Biochemist: The target is a Caulobacter toxin of the RelE/ParE family: MSFTVSVSARAQTDVRRLDVQLSAHSPRAAARLGLLLENALDSLVEAPMRGRLVGRTAREINIPFGRSGYIIRYRVSGRRVIVTRIWHGLEDREP
The starting antibody Fv, numbered sequentially along each chain, is: VH: EVQLLESGGGLVQPGGSLRLSCAASGFTIKYYHMAWVRQAPGKGLEWVSLLFRLFELGYYADSVKGRFTISRDNSKNTLFLQMNRLRVEDTAVYFCVRANRSDAFVFELWGRGTLVTVSS VL: DIQMTQSPSTLSASVGDRVTMTCRASQTVDDDLAWYQQKPGKAPKLLIYQASTLESGIPSRFSGSGSGTEFTLTISSLQPDDVATYYCQQSYDLVTFGLGTKVEIK

Predicted starting complex, target first:
């Protein structure tokens, strides 16, 4: 039985904000980032615990991109990986 | 059998709206990036929109941005294209497309298309 | 936008001929290039992606080559079933298709 991945409503809002920001400079880079983040989520199906524990249950992975990176925060509940937040690596992060 | 079946095309006046549907069978759309590509009569192919499989993040050609919205309903295994403020130049056959899982811009499976005619 | 220029616009050849058509990008698209076949009244079908990778189920007489700005689709021995219009498509910066090369049997 394999893990599943889902994206929370808040993380969907996060990714839209990041996409709008990057698209203003480069629509190509924004589309490439979106695909890179999608493929990174697939990797969590294979290794859901590989992210660094950053609280009681929250985990994070860093995704390199260009000169900066992005952070995906997620939790594992049963056999479900739930993406809760996504940030640009240089921005202030809130729970 | 793996296939995509578009519906909802028809004749509409400029300024009007249409919603296209694309029913997928033989596979589950939530696992795939999906797209729309159109072809005006006697003309070539034009990409319209793309929707990522996990993110509700839609991309649009400049010619339709702000007027068209791509969406899906995974429980109905169906992709949608909401088309508002239609123009004569939007007249085309609209193809529903399944993109490659690892490369969202490689279009591996195409429906048979549905004709949208925008005419006064 | 990246413009894709296909040549020739129409190509006539005999059954068994080697057929070559080209696709030029207005700037580099690396190997983010796909080829599609469209027969009259039908939907397009993916032939080749990543410039040279043959899609599953496509006959081996089709091959693609090139990188950067210049790409070639080759049919090693033209068959009657190959009468179609062929489109190239870049995916380096969103998506742009060429205008197509129509292949006919003389």
């Amino acid at each position: 039985m394999s893990f599943t991945v889902s994206v929370s409503a808040r993380a969907q809002t996060d990714v839209r904000r990041l996409d709008v920001q990057l698209s203003a400079h480069s629509p190509r880079a924004a589309a490439r980032l979106g695909l890179l983040l999608e493929n990174a989520l697939d990797s969590l199906v294979e290794a859901p615990m590989r992210g660094r524990l950053v609280g009681r249950t929250a985990r994070e992975i860093n995704i390199p991109f260009g000169r900066s990176g992005y952070i995906i925060r997620y939790r594992v509940s049963g056999r479900r990986v739930i993406v809760t937040r996504i940030w640009h690596g240089l921005e202030d992060r809130e729970p | 059998e793996v296939q995509l079946l578009e519906s909802g095309g028809g004749l509409v006046q400029p300024g009007g709206s249409l919603r296209l549907s694309c029913a997928a069978s033989g596979f589950t759309i939530k696992y795939y990036h999906m797209a729309w590509v159109r072809q005006a009569p006697g003309k070539g192919l034009e990409w319209v929109s793309l929707l990522f499989r996990l993110f509700e993040l839609g991309y649009y050609a400049d010619s339709v941005k702000g007027r068209f919205t791509i969406s899906r309903d995974n429980s109905k295994n169906t992709l949608f294209l909401q088309m508002n403020r239609l123009r004569v130049e939007d007249t085309a056959v609209y193809f529903c497309v399944r993109a490659n899982r690892s490369d969202a811009f490689v279009f591996e499976l195409w429906g048979r298309g549905t004709l949208v005619t925008v005419s006064s | 936008d990246i413009q894709m220029t296909q040549s020739p616009s129409t190509l006539s050849a005999s059954v068994g001929d080697r057929v070559t058509m080209t696709c030029r990008a207005s700037q580099t698209v690396d190997d983010d290039l796909a080829w599609y076949q469209q027969k009259p009244g039908k939907a397009p079908k993916l032939l080749i992606y990543q410039a040279s990778t043959l899609e599953s189920g496509i006959p081996s007489r089709f091959s693609g080559s090139g990188s950067g700005t210049e790409f070639t689709l080759t049919i090693s021995s033209l068959q009657p079933d190959d009468v179609a219009t062929y489109y190239c498509q870049q995916s380096y910066d969103l998506v742009t298709f060429g205008l197509g090369t129509k292949v006919e049997i003389k």
Where do they meet?

Structural biologist: Every structure and effect here is computed, and none rests on a binding measurement. CDR-H2 dominates. VH Phe55 sits among the toxin's helical Val15, Leu37 and Leu41 and its strand residues Val7 and Ile86. VH Arg53 forms salt bridges with toxin Glu38 and Asp42, while CDR-L3 meets toxin Arg28.

Biochemist: What does the first trial, VH p.Phe55Tyr + VL p.Asp93Asn, do?

Structural biologist: It is predicted to destabilize the complex severely, and no reliable pose emerges. Tyrosine may bring a hydroxyl into Phe55's hydrophobic pocket, while asparagine removes a negative charge beside toxin Arg28. Either could matter.

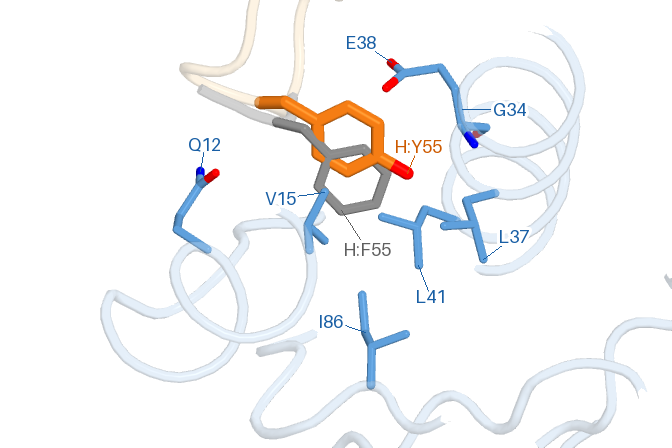
VH p.Phe55Tyr near toxin Val15, Leu37 and Leu41, with the old side chain gray, the new orange and toxin residues blue. Throughout, dashed lines are the polar contacts of just the one model drawn; the text counts only contacts that most of the models share.

Biochemist: And VL p.Asp93Phe + p.Leu94Ile?

Structural biologist: The pair is predicted to weaken binding. Phe93 still touches toxin Arg28, and Ile94 rests against Arg28 and Ala31, whereas leucine only grazed Ala31. The added contact may not repay the lost charge.

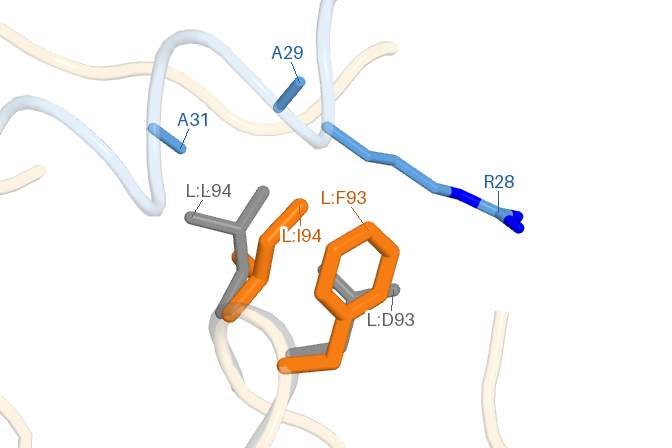
VL p.Asp93Phe + p.Leu94Ile near toxin Arg28 and Ala31, with the old binder laid onto the new pose.

Biochemist: What about VH p.Phe55Ala + p.Tyr59Arg?

Structural biologist: This is predicted to be strongly deleterious, with no dependable pose. Alanine would leave the pocket largely empty, and arginine replaces a ring that lay against toxin Ala31 and hydrogen-bonded to Asp19.

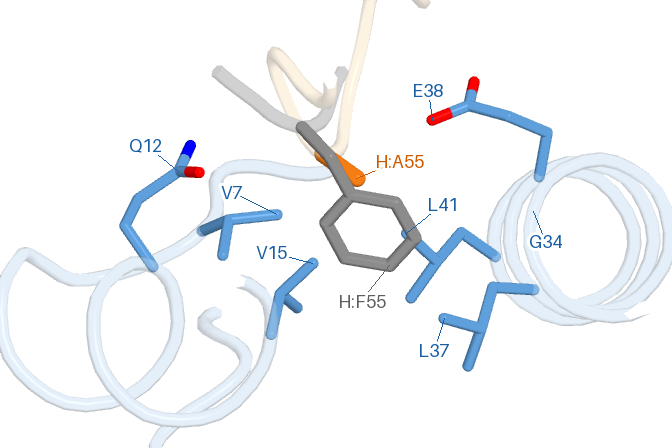
VH p.Phe55Ala near toxin Val7, Val15, Leu37 and Leu41.

Biochemist: How does VH p.Leu57Asp + p.Phe105Pro fare?

Structural biologist: It is predicted to weaken binding greatly, and the docking becomes uncertain. Leu57 covered toxin Val15, Arg16 and Asp19, so aspartate could lose hydrophobic contact and repel Asp19. In CDR-H3, proline removes the ring touching toxin Ala31.

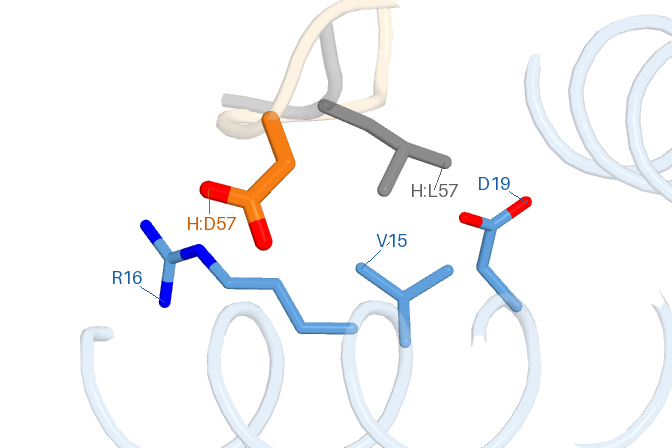
VH p.Leu57Asp near toxin Val15, Arg16 and Asp19, with the variant laid onto the earlier pose.

Biochemist: And VH p.Phe55Tyr + p.Tyr59Leu?

Structural biologist: Again the pair is predicted to destabilize the complex severely, leaving no trustworthy pose. Leucine cannot supply Tyr59's hydrogen bonds, but the recurrence of Tyr55 casts suspicion on a hydroxyl in the pocket.

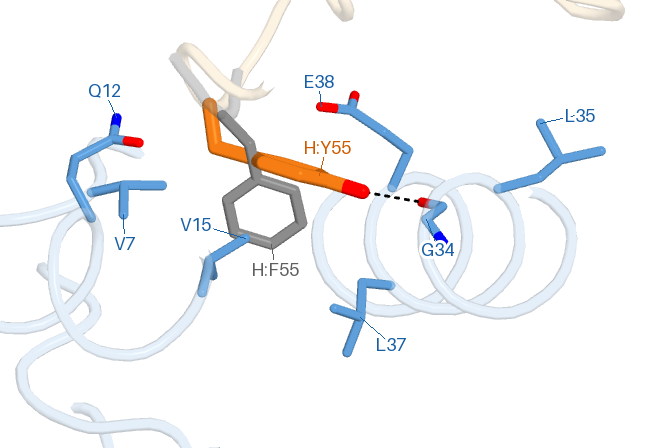
VH p.Phe55Tyr near toxin Val7, Val15 and Leu37.

Biochemist: What happens with VH p.Ser102Trp + p.Ala104Trp?

Structural biologist: These replacements are predicted to be deleterious. Trp102, like serine, only brushes toxin Leu35 and Asn39. Trp104 reaches Ala31 and Leu35, but VH Phe105 loses Ala31, so the bulk may merely displace an existing contact.

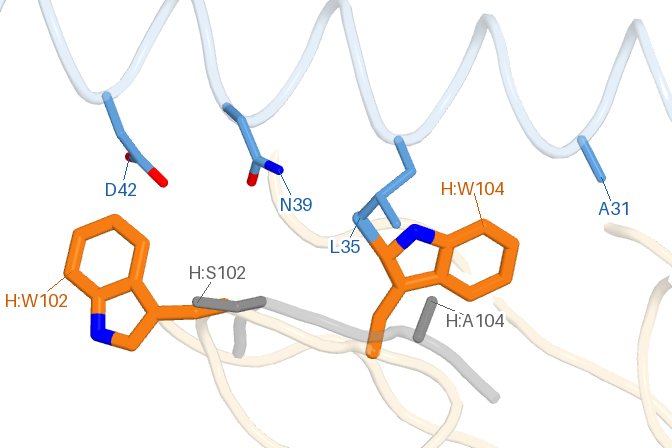
VH p.Ser102Trp + p.Ala104Trp near toxin Ala31, Leu35 and Asn39.

Biochemist: And VH p.Phe52Leu + p.Phe55Leu?

Structural biologist: This pair is predicted to strengthen binding and becomes the current lead. Leu52 keeps toxin Glu38 but releases Gly34 and Leu35. Leu55 gives up Val7 and Ile86, retaining the helical side of the pocket and its backbone hydrogen bond to Glu38. VH Arg53 gains such a bond too, VH Leu54 reaches toxin Val5 and VH Phe105 meets Leu35, although VH Glu56 and Tyr59 lose hydrogen bonds. Smaller hydrophobic side chains may let the loop seat differently.

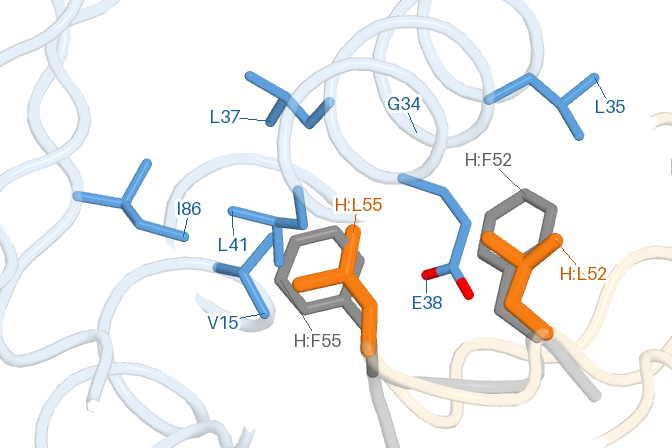
VH p.Phe52Leu + p.Phe55Leu near toxin Val15, Leu37, Glu38 and Leu41.

Biochemist: What of VH p.Leu52Phe + p.Glu56Tyr?

Structural biologist: Relative to the current lead, it is predicted to be strongly deleterious. Phe52 recovers toxin Gly34 and Leu35, and Tyr56 engages Gln12 and Arg16, which glutamate only skimmed. However, the contacts just gained by VH Arg53, Leu54 and Phe105 disappear, suggesting a return toward the earlier seating.

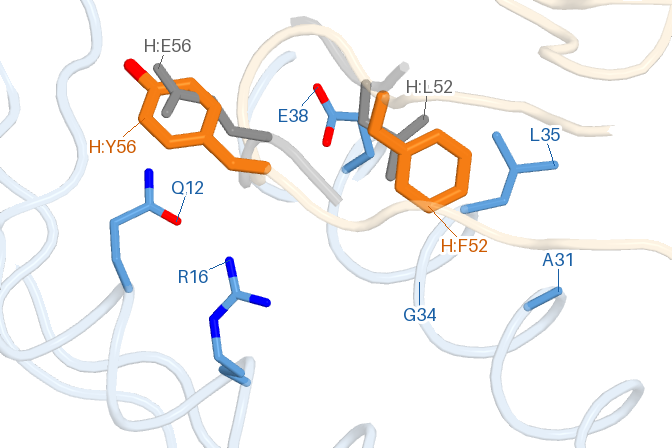
VH p.Leu52Phe + p.Glu56Tyr near toxin Gln12, Arg16, Leu35 and Glu38.

Biochemist: And VH p.Arg53Lys + p.Glu56Leu?

Structural biologist: Together they are predicted to stabilize the complex, and both enter the current lead. Lysine preserves the salt bridge to toxin Asp42 and the backbone bond to Glu38. Leucine rests against Gln12, perhaps more useful than a loosely engaged charge, though VL Asp93 loses contact with toxin Arg28. Neither replacement can be credited alone.

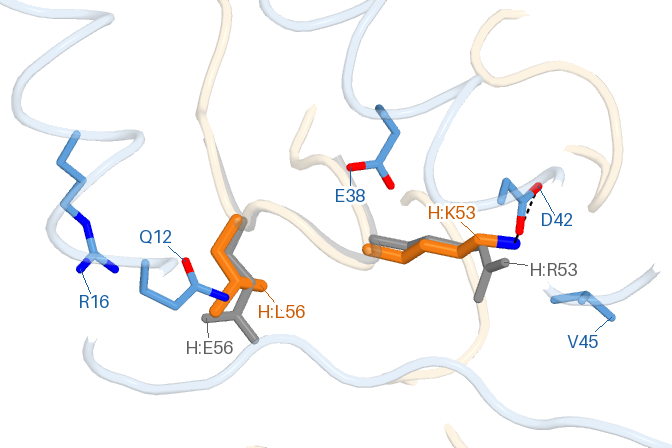
VH p.Arg53Lys + p.Glu56Leu near toxin Gln12, Glu38 and Asp42.

Biochemist: How about VH p.Leu54Gln + p.Tyr59Phe?

Structural biologist: This trial is predicted to be neutral, so the current lead stays. Gln54 trades toxin Val5 for side-chain hydrogen bonds to Glu38 and Asp42, keeping its backbone bonds. Phe59 retains Ala31 and exchanges Leu35 for Ala30. Gains and losses may cancel.

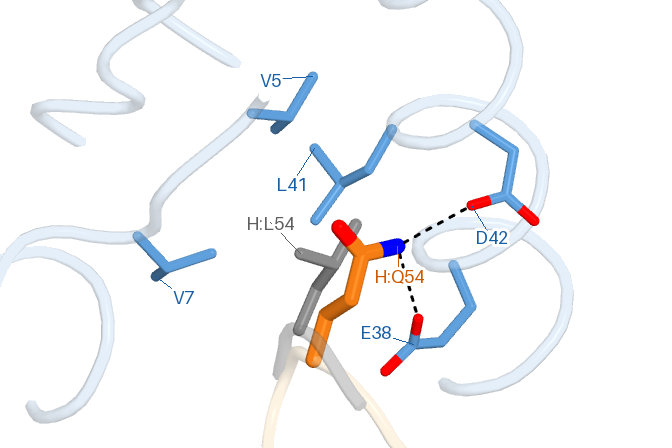
VH p.Leu54Gln near toxin Val5, Glu38 and Asp42.

Biochemist: And VH p.Ala104Pro + p.Phe105Leu + p.Phe107Tyr?

Structural biologist: The trio is predicted to be beneficial and joins the current lead. Pro104 settles against toxin Leu35, where alanine had no steady contact, while Leu105 touches it more faintly than phenylalanine did. Neither residue at 107 contacts the toxin consistently. Proline might also stiffen CDR-H3, but its contribution is not isolated.

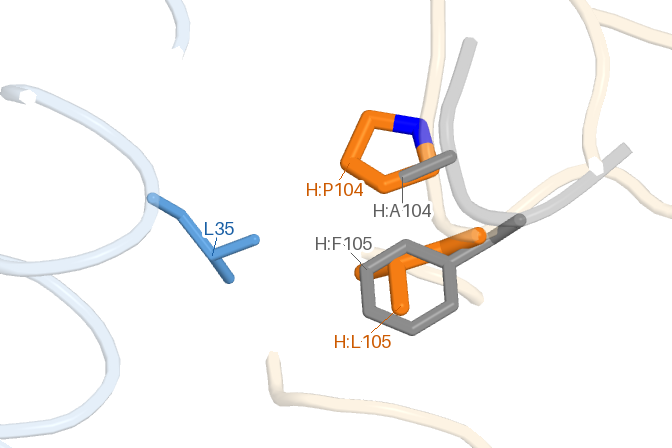
VH p.Ala104Pro + p.Phe105Leu near toxin Leu35.

Biochemist: What does VH p.Leu52Asn + p.Tyr59Phe do?

Structural biologist: It is predicted to weaken binding sharply. Asn52 still touches toxin Glu38, and Phe59 adds Gly34 to Ala31, so contacts hardly explain this. Since Phe59 appeared in a neutral trial, partly burying the polar asparagine is the likelier cost.

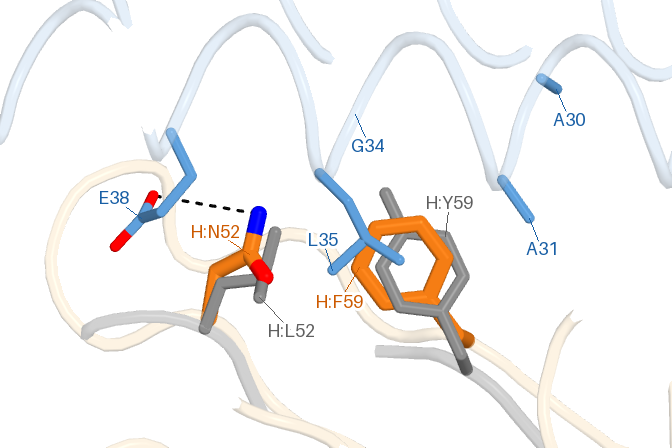
VH p.Leu52Asn + p.Tyr59Phe near toxin Ala31, Gly34 and Glu38.

Biochemist: And VH p.Leu52Gln + p.Arg101Leu?

Structural biologist: These are predicted to destabilize the complex greatly. Gln52 keeps toxin Glu38 and adds a hydrogen bond to the Gly34 backbone, while Leu101 loses arginine's marginal contact with Asp42. An amide at 52 is again suspect, though the lost positive charge could contribute.

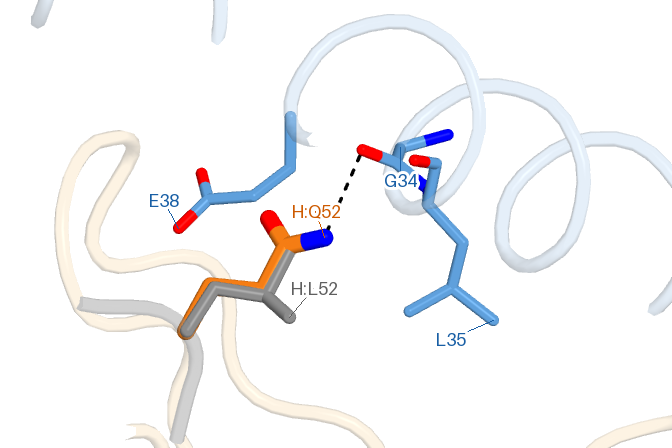
VH p.Leu52Gln near toxin Gly34, Leu35 and Glu38.

Biochemist: What about VH p.Lys53His + p.Leu55Tyr?

Structural biologist: The combination is predicted to be severely deleterious and yields no credible pose. Mostly uncharged histidine would poorly replace lysine's salt bridge to toxin Asp42, and tyrosine again brings a hydroxyl to the pocket.

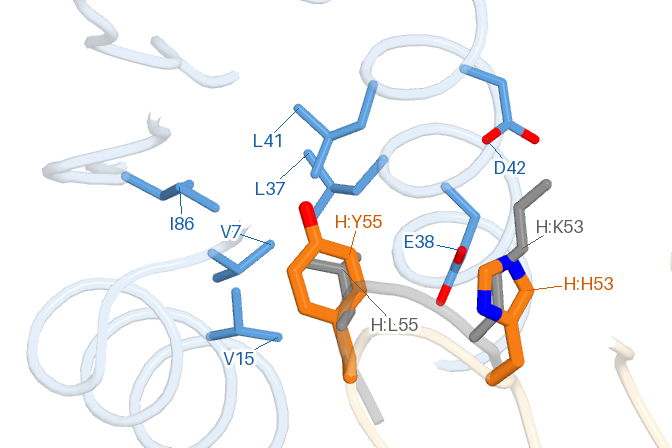
VH p.Lys53His + p.Leu55Tyr near toxin Val15, Leu41 and Asp42.

Biochemist: And VH p.Leu55Asn + p.Tyr59Leu?

Structural biologist: This is predicted to weaken binding substantially. Leu59 keeps toxin Ala31, but Asn55 leaves the pocket and only grazes Glu38. VH Leu56 moves onto toxin Val7, Val15 and Glu38, while VH Leu54 loses Val5 and its bond to Gln12. The loop seems to rearrange to bury leucine instead of asparagine.

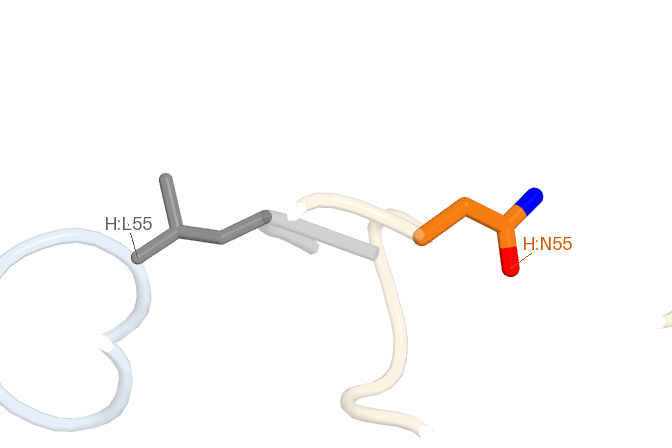
VH p.Leu55Asn, with the old binder laid onto the new pose and no toxin residue close enough to draw.

Biochemist: How does VH p.Leu55Ile + p.Tyr59Lys fare?

Structural biologist: It is predicted to destabilize the complex severely. Ile55 keeps toxin Val15 and gains Gly34 but loses Leu37 and Leu41, and VH Lys53 loses its backbone bond to Glu38. Lys59 gains a salt bridge to toxin Asp19, apparently insufficient compensation. Isoleucine's branching near the backbone may fit poorly.

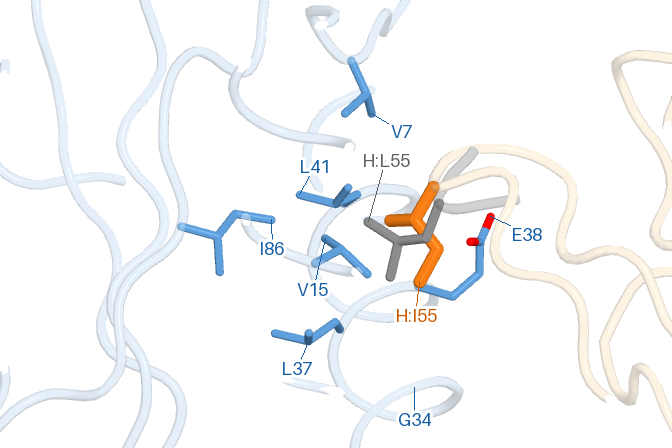
VH p.Leu55Ile near toxin Val15, Gly34, Leu37 and Leu41.

Biochemist: Which design comes out best overall?

Structural biologist: The one carrying VH p.Phe52Leu + p.Arg53Lys + p.Phe55Leu + p.Glu56Leu + p.Ala104Pro + p.Phe105Leu + p.Phe107Tyr. It is predicted to strengthen binding greatly over the start, with a confidently modelled interface: VH: EVQLLESGGGLVQPGGSLRLSCAASGFTIKYYHMAWVRQAPGKGLEWVSLLLKLLLLGYYADSVKGRFTISRDNSKNTLFLQMNRLRVEDTAVYFCVRANRSDPLVYELWGRGTLVTVSS VL: DIQMTQSPSTLSASVGDRVTMTCRASQTVDDDLAWYQQKPGKAPKLLIYQASTLESGIPSRFSGSGSGTEFTLTISSLQPDDVATYYCQQSYDLVTFGLGTKVEIK

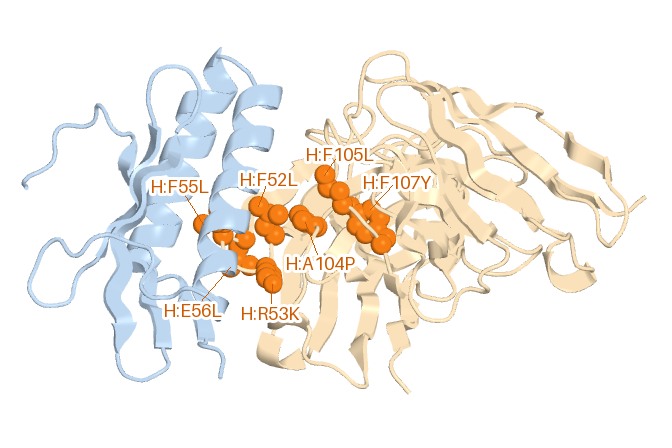
The final complex, with the toxin pale blue, the binder pale orange and side chains differing from the start as orange spheres.

Biochemist: So what does this toxin want from a binder?

Structural biologist: The predictions favor a CDR-H2 whose backbone hydrogen-bonds to toxin Glu38 and Gln12, with VH Leu55 against toxin Val15, Leu37 and Leu41. Around it they favor leucines at VH 52, 56 and 57, a positive charge at VH 53 for toxin Asp42, and leucine or possibly glutamine at VH 54. At the edges, they favor an aromatic VH 59 over toxin Ala31, VH Pro104 against toxin Leu35, and VL Asp93, which finally forms a salt bridge with toxin Arg28.

They disfavor polar, tiny or beta-branched side chains at VH 55, amides at VH 52, an acid at VH 57 and paired tryptophans in CDR-H3. Because replacements always came in combination, each preference remains an inference.